# Designing a nanobody against a ubiquitin-like domain-containing protein

The target is a ubiquitin-like domain-containing protein from an unclassified Amoebophrya.

Target sequence, possibly a single domain: MPPKEAKVHPAAVPPLVVFVINAKTGATVWAEISTKVLVARLKRVVELQTGIPPKDMMLVNKGEALIDDKLIGDSRIDPFSTIMMLDGRDIPENPGGDEEAAAEEKK

Starting nanobody, numbered sequentially: DVQLVESGGGLVHPGGSLRLSCAASGRTDSIRIIGWFRQAPGKDREFVAAINWRGGITYYADSVQGRFTISRDNDKNSVYLQMNSLKPEDTAVYYCAAFVYEAVGSHDRSSVYWGRGTQVTVSS

Folding the sequences together gives this model.
Amino acid sequence: MPPKEAKVHPAAVPPLVVFVINAKTGATVWAEISTKVLVARLKRVVELQTGIPPKDMMLVNKGEALIDDKLIGDSRIDPFSTIMMLDGRDIPENPGGDEEAAAEEKK
Amino acid sequence: DVQLVESGGGLVHPGGSLRLSCAASGRTDSIRIIGWFRQAPGKDREFVAAINWRGGITYYADSVQGRFTISRDNDKNSVYLQMNSLKPEDTAVYYCAAFVYEAVGSHDRSSVYWGRGTQVTVSS
């Protein structure tokens, strides 16, 4: 990538700062991310901070699920906006307590 | 591929109830999260509720918390949205959406599949 010297390219698009909130816990992280990388890269950055793997990470912005193979710049993300994260990991929400009744209802 | 079919929409008076259903078919073993979004005329689509497929953790938008309940029946590959205390601002097309994780060639990726939507109208 020969034109990597950003100082000589003043028209370069600045990165976005976004916040990502875990919709269950309220825990919030933030990332500074280039508009020229994929959403998959943002998910990797969030994984490093949260431990939630991208395969279980659904990011929602303005009622749209963010698509891994789409550029950040094409995903309609406003600077300093908050992206909601849903966690798809196999973690039981209610361990033990109502297992008998819940099992019968879930048949 | 995953296919999603919504049902249960209709016309109801304010304060009424409706139950939406979403039946998933195809590669349903790849679903990680499934839920509901809605779009009112002239507005952006918005998140309503979701449930993680295997763990049962539920998520709700603030505007529906306490009034709507999402549940799942994994044996029938279905998810339900019980909507109580309906208000005119709940009027929208409700879309089922499934977040899936798939291995594609040498790379894994996630995808989202959408249903066609079902109309909910809350009106006197």
């Amino acid at each position: 990538m020969p034109p990597k010297e950003a100082k000589v390219h003043p028209a370069a698009v600045p990165p976005l700062v976004v916040f990502v909130i875990n919709a269950k816990t309220g825990a919030t992280v933030w990332a500074e991310i280039s508009t020229k990388v994929l959403v998959a890269r943002l998910k990797r950055v969030v994984e490093l901070q949260t431990g939630i793997p991208p395969k279980d990470m659904m990011l929602v912005n303005k009622g749209e699920a963010l698509i891994d193979d789409k550029l950040i710049g094409d995903s309609r993300i406003d600077p300093f906006s908050t992206i909601m994260m849903l966690d798809g990991r196999d973690i039981p929400e209610n361990p033990g307590g109502d297992e008998e009744a819940a099992a019968e209802e879930k048949k | 591929d995953v296919q999603l079919v919504e049902s249960g929409g209709g016309l109801v008076h304010p304060g009424g109830s409706l139950r939406l259903s979403c039946a998933a078919s195809g590669r349903t073993d790849s679903i990680r999260i499934i839920g509901w979004f809605r779009q009112a005329p002239g507005k952006d689509r918005e998140f309503v509720a979701a449930i993680n497929w295997r763990g049962g953790i539920t998520y709700y938008a603030d505007s529906v918390q306490g009034r709507f309940t999402i549940s799942r029946d994994n044996d029938k590959n279905s998810v339900y949205l019980q909507m109580n205390s309906l208000k005119p601002e709940d009027t929208a097309v409700y879309y089922c959406a499934a977040f899936v994780y798939e291995a594609v060639g040498s790379h894994d990726r996630s995808s989202v599949y959408w249903g066609r939507g079902t109309q909910v109208t809350v009106s006197s």

All structures and binding outcomes here come from computation rather than measurement.

## The CDR2 and CDR3 contacts

Problem: A variant has lysine in place of Tyr59 and proline in place of Arg109. The binder's tyrosine rests against target Ala23, Lys24 and Leu86 and hydrogen-bonds to the Asp87 backbone, while its arginine forms a salt bridge with target Asp69. Is predicted binding better, worse or tied?

Solution: Far worse, with no reliably modelled complex. Either lost interaction could be responsible. The starting nanobody remains the working design.

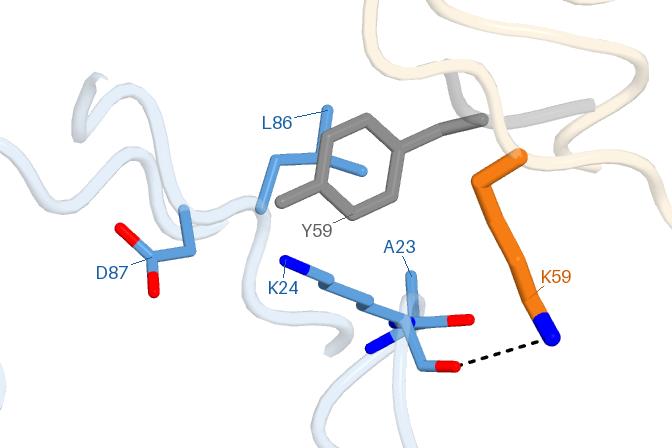
Lysine in place of Tyr59 near target Ala23, Lys24, Leu86 and Asp87, with the old side chain gray, the new one orange and target residues blue. These views use one predicted model apiece and draw its polar contacts as dashes; the text follows the consensus of the predictions, so the two can differ.

Problem: Binder Arg54 lies against target Asp90 and forms a salt bridge with it. Is predicted binding lower or higher with leucine in its place?

Solution: Much lower, and the binder's placement becomes uncertain. Leucine offers neither charge nor side-chain hydrogen bonds, which this acidic loop probably requires.

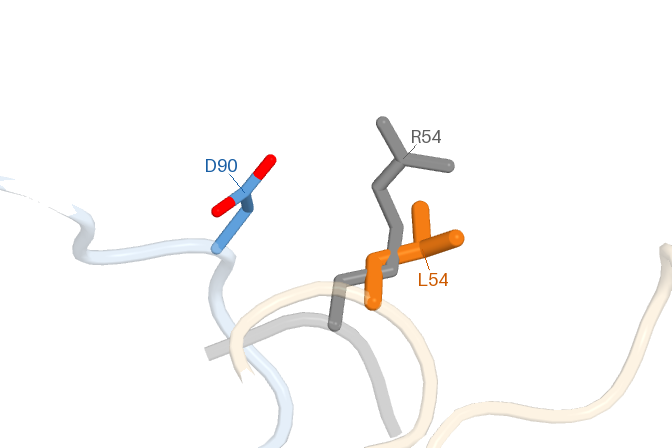
Leucine in place of Arg54, beside target Asp90.

Problem: Binder Tyr59 touches target Ala23, Lys24, Leu86 and Asp87. Does tryptophan in its place improve predicted binding?

Solution: No, it makes it worse. The binder docks differently, with tryptophan against target Pro14, Val17 and Phe80 and hydrogen-bonded to the Pro15 backbone. The larger ring may be unable to reproduce tyrosine's fit at the original site.

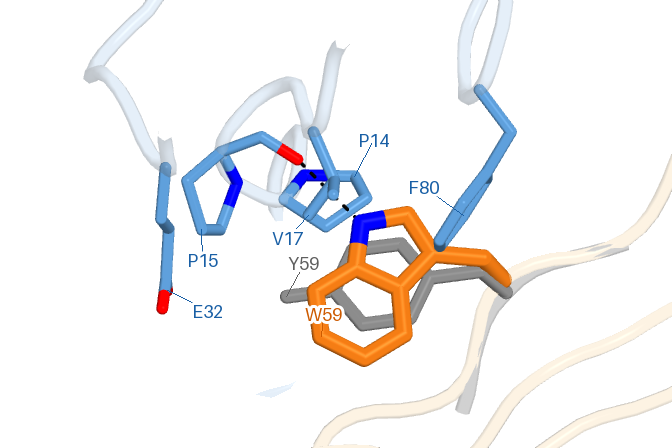
Tryptophan in place of Tyr59 near target Pro14, Pro15, Val17 and Phe80, with the earlier binder overlaid.

Problem: Binder Asn52 touches target Gly88 and hydrogen-bonds to the backbone of Asp87 and Arg89, while binder Arg109 pairs with target Asp69. With proline in place of Asn52 and serine in place of Arg109, would predicted binding get stronger?

Solution: No, it would weaken sharply, leaving no convincing arrangement. Proline cannot donate hydrogen bonds and serine cannot form a salt bridge, so either could be the cause.

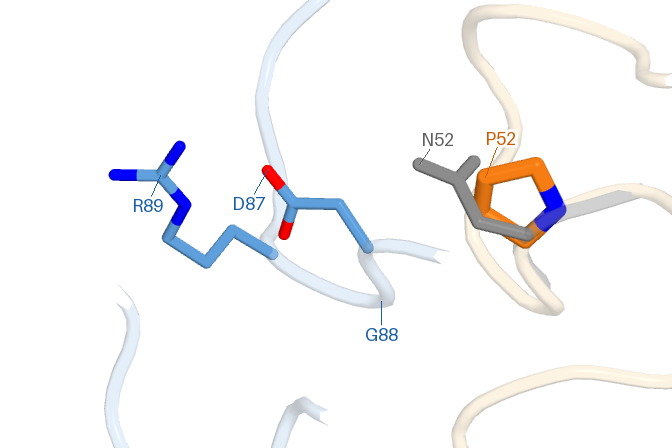
Proline in place of Asn52, overlaid on the earlier pose near target Asp87, Gly88 and Arg89.

Problem: A variant has glutamine in place of Gly55, which grazes target Asp90 and Ile91, and leucine in place of Ser110, which hydrogen-bonds to target Lys43 and Asp68. Which tag fits the prediction: better, worse or tie?

Solution: Worse by a wide margin, with no dependable structure. Losing serine's hydroxyl is a plausible cause, although glutamine may contribute.

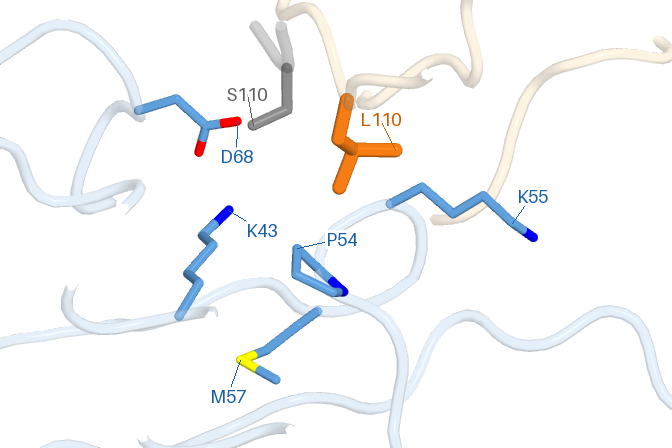
Leucine in place of Ser110, among target Lys43, Pro54, Lys55, Met57 and Asp68.

Problem: Binder Asn52 sits along the target backbone from Asp87 to Arg89. Is computed binding lower or higher with arginine in its place?

Solution: Far lower, and no clear docking emerges. Arginine can donate hydrogen bonds, but it is probably too long for the space asparagine occupies.

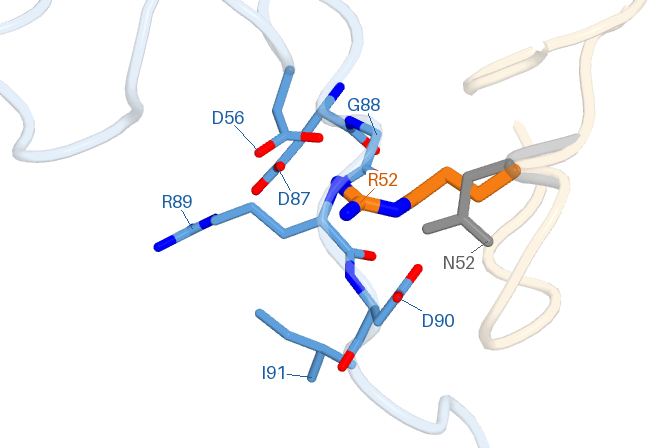
Arginine in place of Asn52, overlaid on the earlier pose near target Asp56 and Asp87 through Ile91.

## Around target Leu86 and Ala65

Problem: Binder Ile33 nestles against target Met58, Leu86, Asp87 and Gly88, and binder Arg54 pairs with target Asp90. Does valine in place of Ile33, with lysine in place of Arg54, improve predicted binding?

Solution: No, it makes it far worse, and the contacts cannot be trusted. Both substitutions preserve chemical character, so exact shape seems to matter at one or both positions.

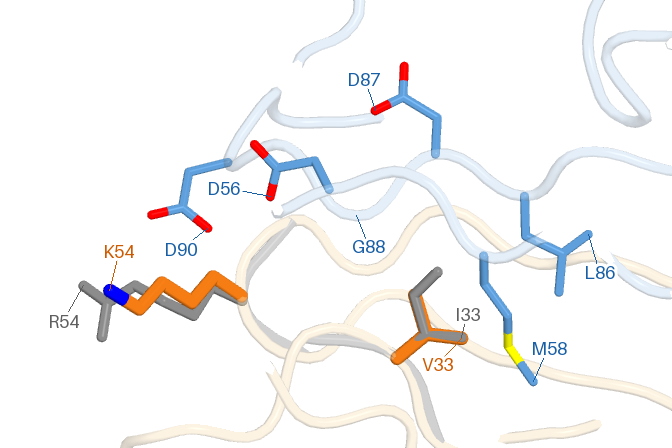
Valine in place of Ile33 and lysine in place of Arg54, overlaid on the earlier pose near target Asp56, Met58, Leu86 and Asp90.

Problem: Binder Val112 leans on target Ala65. If the binder carried serine in its place, would modelled binding get stronger?

Solution: No, it would weaken greatly, with no well-defined complex. This small hydrophobic contact may matter more than its size suggests.

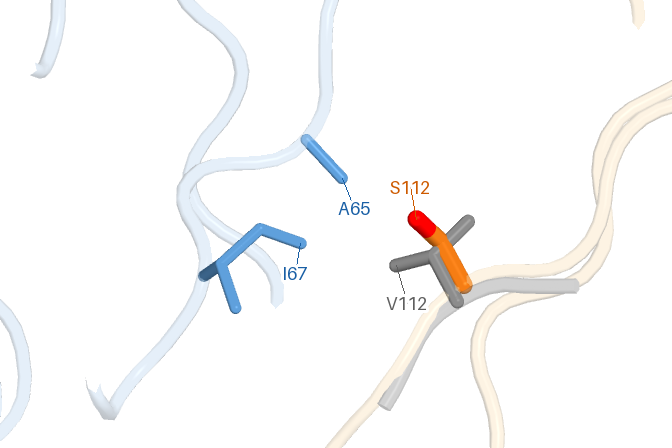
Serine in place of Val112, beside target Ala65 and Ile67.

Problem: A variant has phenylalanine in place of Ala50, which just reaches target Leu86, and histidine in place of Arg54, the partner of target Asp90. Is the prediction better, worse or tied?

Solution: Far worse, and the binder cannot be placed reliably. Phenylalanine may crowd the interface, or the shorter, mostly neutral histidine may forfeit the salt bridge.

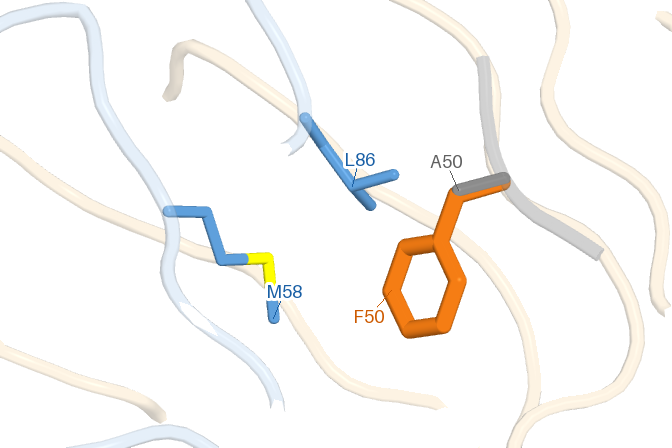
Phenylalanine in place of Ala50, overlaid on the earlier pose near target Met58 and Leu86.

## The target loops bearing Asp68 and Asp90

Problem: Binder Ser110 hydrogen-bonds to target Lys43 and Asp68. Is predicted binding lower or higher with aspartate in its place?

Solution: Much lower, without a credible bound structure. Aspartate might attract target Lys43, but it lacks serine's hydroxyl and probably repels target Asp68.

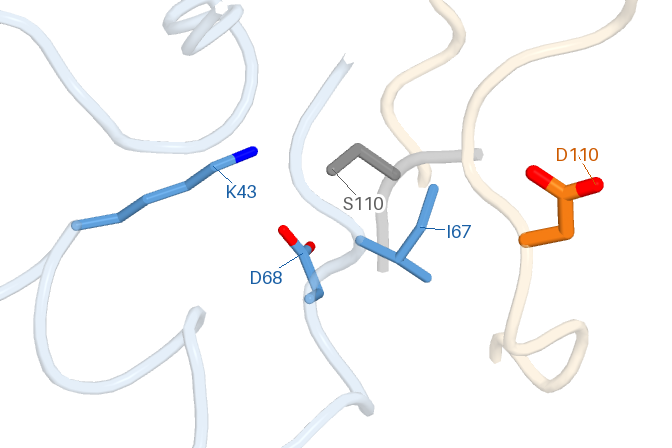
Aspartate in place of Ser110, overlaid on the earlier pose near target Lys43, Ile67 and Asp68.

Problem: Binder Gly55 makes only glancing contact with target Asp90 and Ile91. Does threonine in its place improve predicted binding?

Solution: Yes, and this variant becomes the working design. Threonine settles against target Asp90, while binder Arg54 gains a salt bridge to target Asp56 and a hydrogen bond to the Gly88 backbone. A compact side chain here may fill a gap and help orient its neighbour.

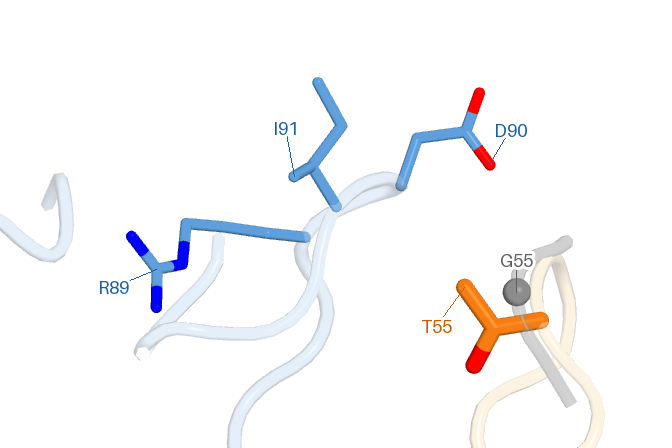
Threonine in place of Gly55, beside target Arg89, Asp90 and Ile91.

Problem: In the new working design, Tyr59 still touches target Ala23, Lys24, Leu86 and Asp87. With lysine in its place, would predicted binding get stronger?

Solution: No, it would drop steeply, leaving the docking unresolved. This time lysine is the only substitution. It lacks the ring and hydroxyl that seem to suit this spot, and may repel target Lys24.

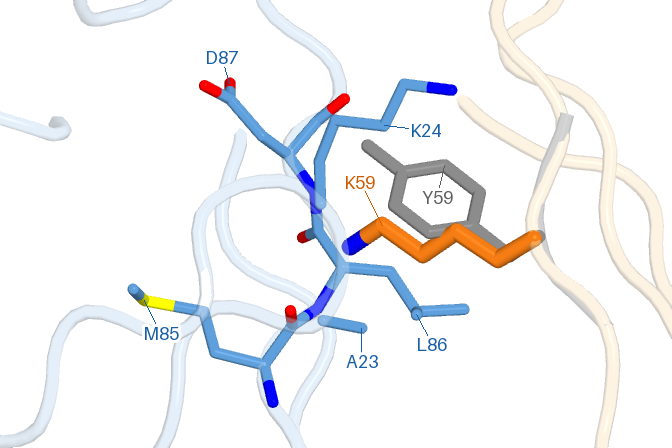
Lysine in place of Tyr59, overlaid on the earlier pose near target Ala23, Lys24, Leu86 and Asp87.

## The target stretch from Lys55 to Met58

Problem: A variant has glycine in place of Arg54, which engages target Asp56, Gly88 and Asp90, and tryptophan in place of Phe99, which covers target Lys55 through Met58. How would you tag its predicted binding: better, worse or tie?

Solution: Much worse, with no trustworthy pose. Removing arginine's side chain could be enough to explain this, so tryptophan's own effect is unknown.

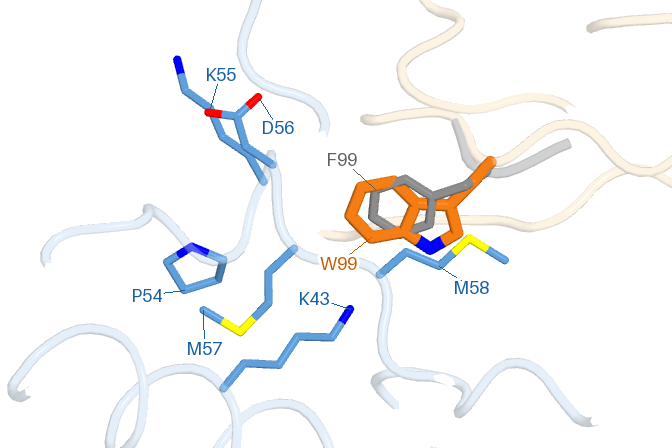
Tryptophan in place of Phe99, near target Lys43 and Pro54 through Met58.

Problem: Binder Asn52 and Arg54 together hold the target loop from Asp87 to Asp90, and the arginine also reaches target Asp56. Is computed binding lower or higher with lysine in place of Asn52 and asparagine in place of Arg54?

Solution: Lower. The binder shifts to another pose, where Lys52 forms a salt bridge with target Glu32 and binder Asn54 finds no consistent partner. The original pair probably helps anchor CDR2.

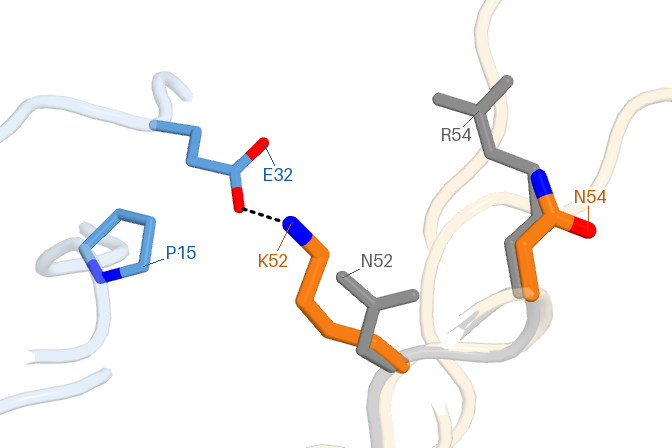
Lysine in place of Asn52 and asparagine in place of Arg54 near target Pro15 and Glu32, with the earlier binder overlaid.

Problem: Binder Phe99 lies across target Lys55, Asp56, Met57 and Met58. Does alanine in its place improve predicted binding?

Solution: No, it makes it far worse, and no definite interface appears. Alanine likely gives up the packing while offering no polar interaction in return.

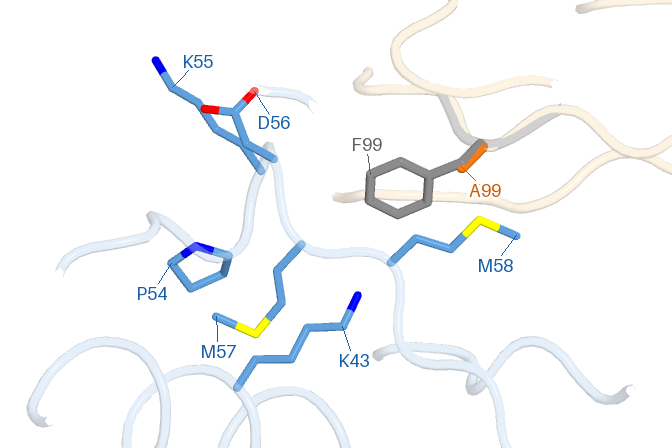
Alanine in place of Phe99, overlaid on the earlier pose near target Lys43 and Pro54 through Met58.

Problem: Binder Tyr59 meets target Ala23, Lys24, Leu86 and Asp87, and binder Tyr101 rests on target Lys55. With leucine in place of Tyr59 and asparagine in place of Tyr101, would modelled binding get stronger?

Solution: No, it would weaken greatly. In a different pose, the leucine contacts target Pro79 and Phe80, and the asparagine brushes target Trp30. Given the earlier variants, losing Tyr59 is a plausible cause, but the two effects are not separated.

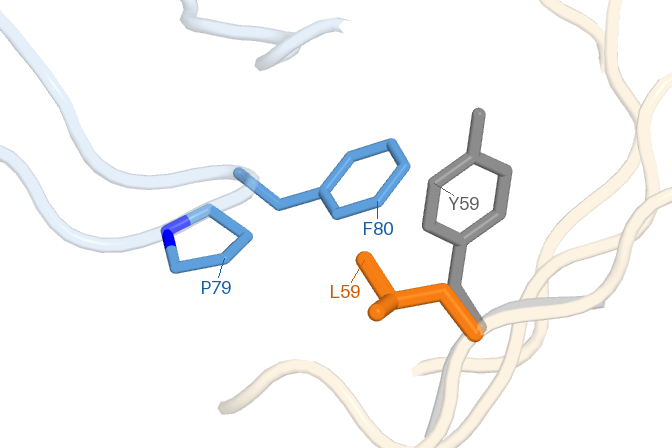
Leucine in place of Tyr59 near target Pro79 and Phe80, with the earlier binder overlaid.

Problem: A variant has asparagine in place of Phe99, which spans target Lys55 through Met58, and serine in place of Tyr101, which lies against target Lys55. Is predicted binding better, worse or tied?

Solution: Far better, and both substitutions join the working design. Asparagine hydrogen-bonds to the backbone of target Met57 and keeps contact with Met58, while serine only skims target Lys55. Binder Arg32 gains packing against target Asp56 and Gly88, as does binder Asp108 against target Lys55, although binder Phe47 loses its contact with target Leu86. The new hydrogen bond and smaller side chains may permit a closer fit, but neither substitution can be credited alone.

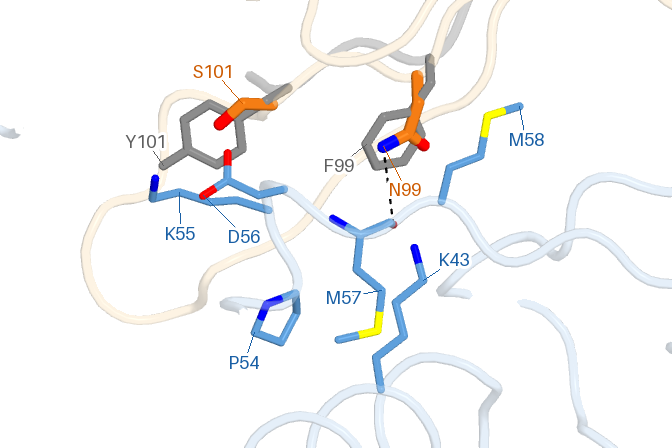
Asparagine in place of Phe99 and serine in place of Tyr101, near target Lys43 and Pro54 through Met58.

## The whole interface

The best design has threonine in place of Gly55, asparagine in place of Phe99 and serine in place of Tyr101. It is predicted to bind far better than the starting nanobody.

Final sequence: DVQLVESGGGLVHPGGSLRLSCAASGRTDSIRIIGWFRQAPGKDREFVAAINWRTGITYYADSVQGRFTISRDNDKNSVYLQMNSLKPEDTAVYYCAANVSEAVGSHDRSSVYWGRGTQVTVSS

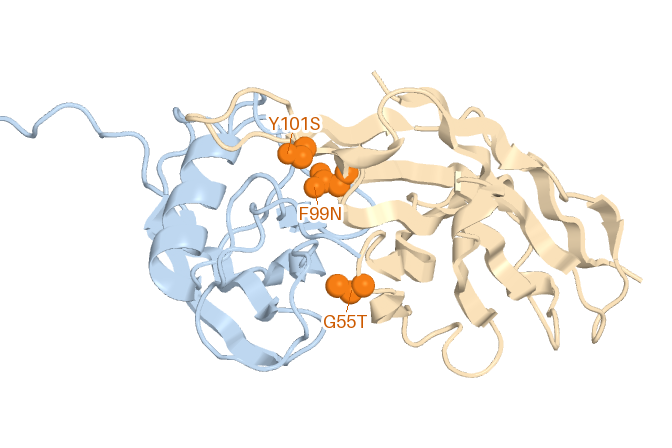
The final complex, with the target pale blue, the binder pale orange and the side chains that differ from the start as orange spheres.

The predictions favor a hydrophobic centre bordered by well-fitted polar contacts. Binder Ile33, Phe37 and Phe47 cover target Met58, Val60, Met84 and Leu86, though none is varied alone. In CDR2, they favor Asn52 for hydrogen bonds to the target backbone, Arg54 for the acidic loops, a compact threonine at 55, and the ring and hydroxyl of Tyr59.

In CDR3, they favor the smaller polar pair Asn99 and Ser101, a serine at 110 beside target Lys43 and Asp68, and hydrophobic Val112 against target Ala65. Binder Arg109 keeps its salt bridge to target Asp69, although its individual importance is untested.

The predictions argue against long, positively charged side chains at binder position 52, replacing Arg54 or Tyr59, trimming position 99 to alanine, adding negative charge at 110, and putting polar serine at 112.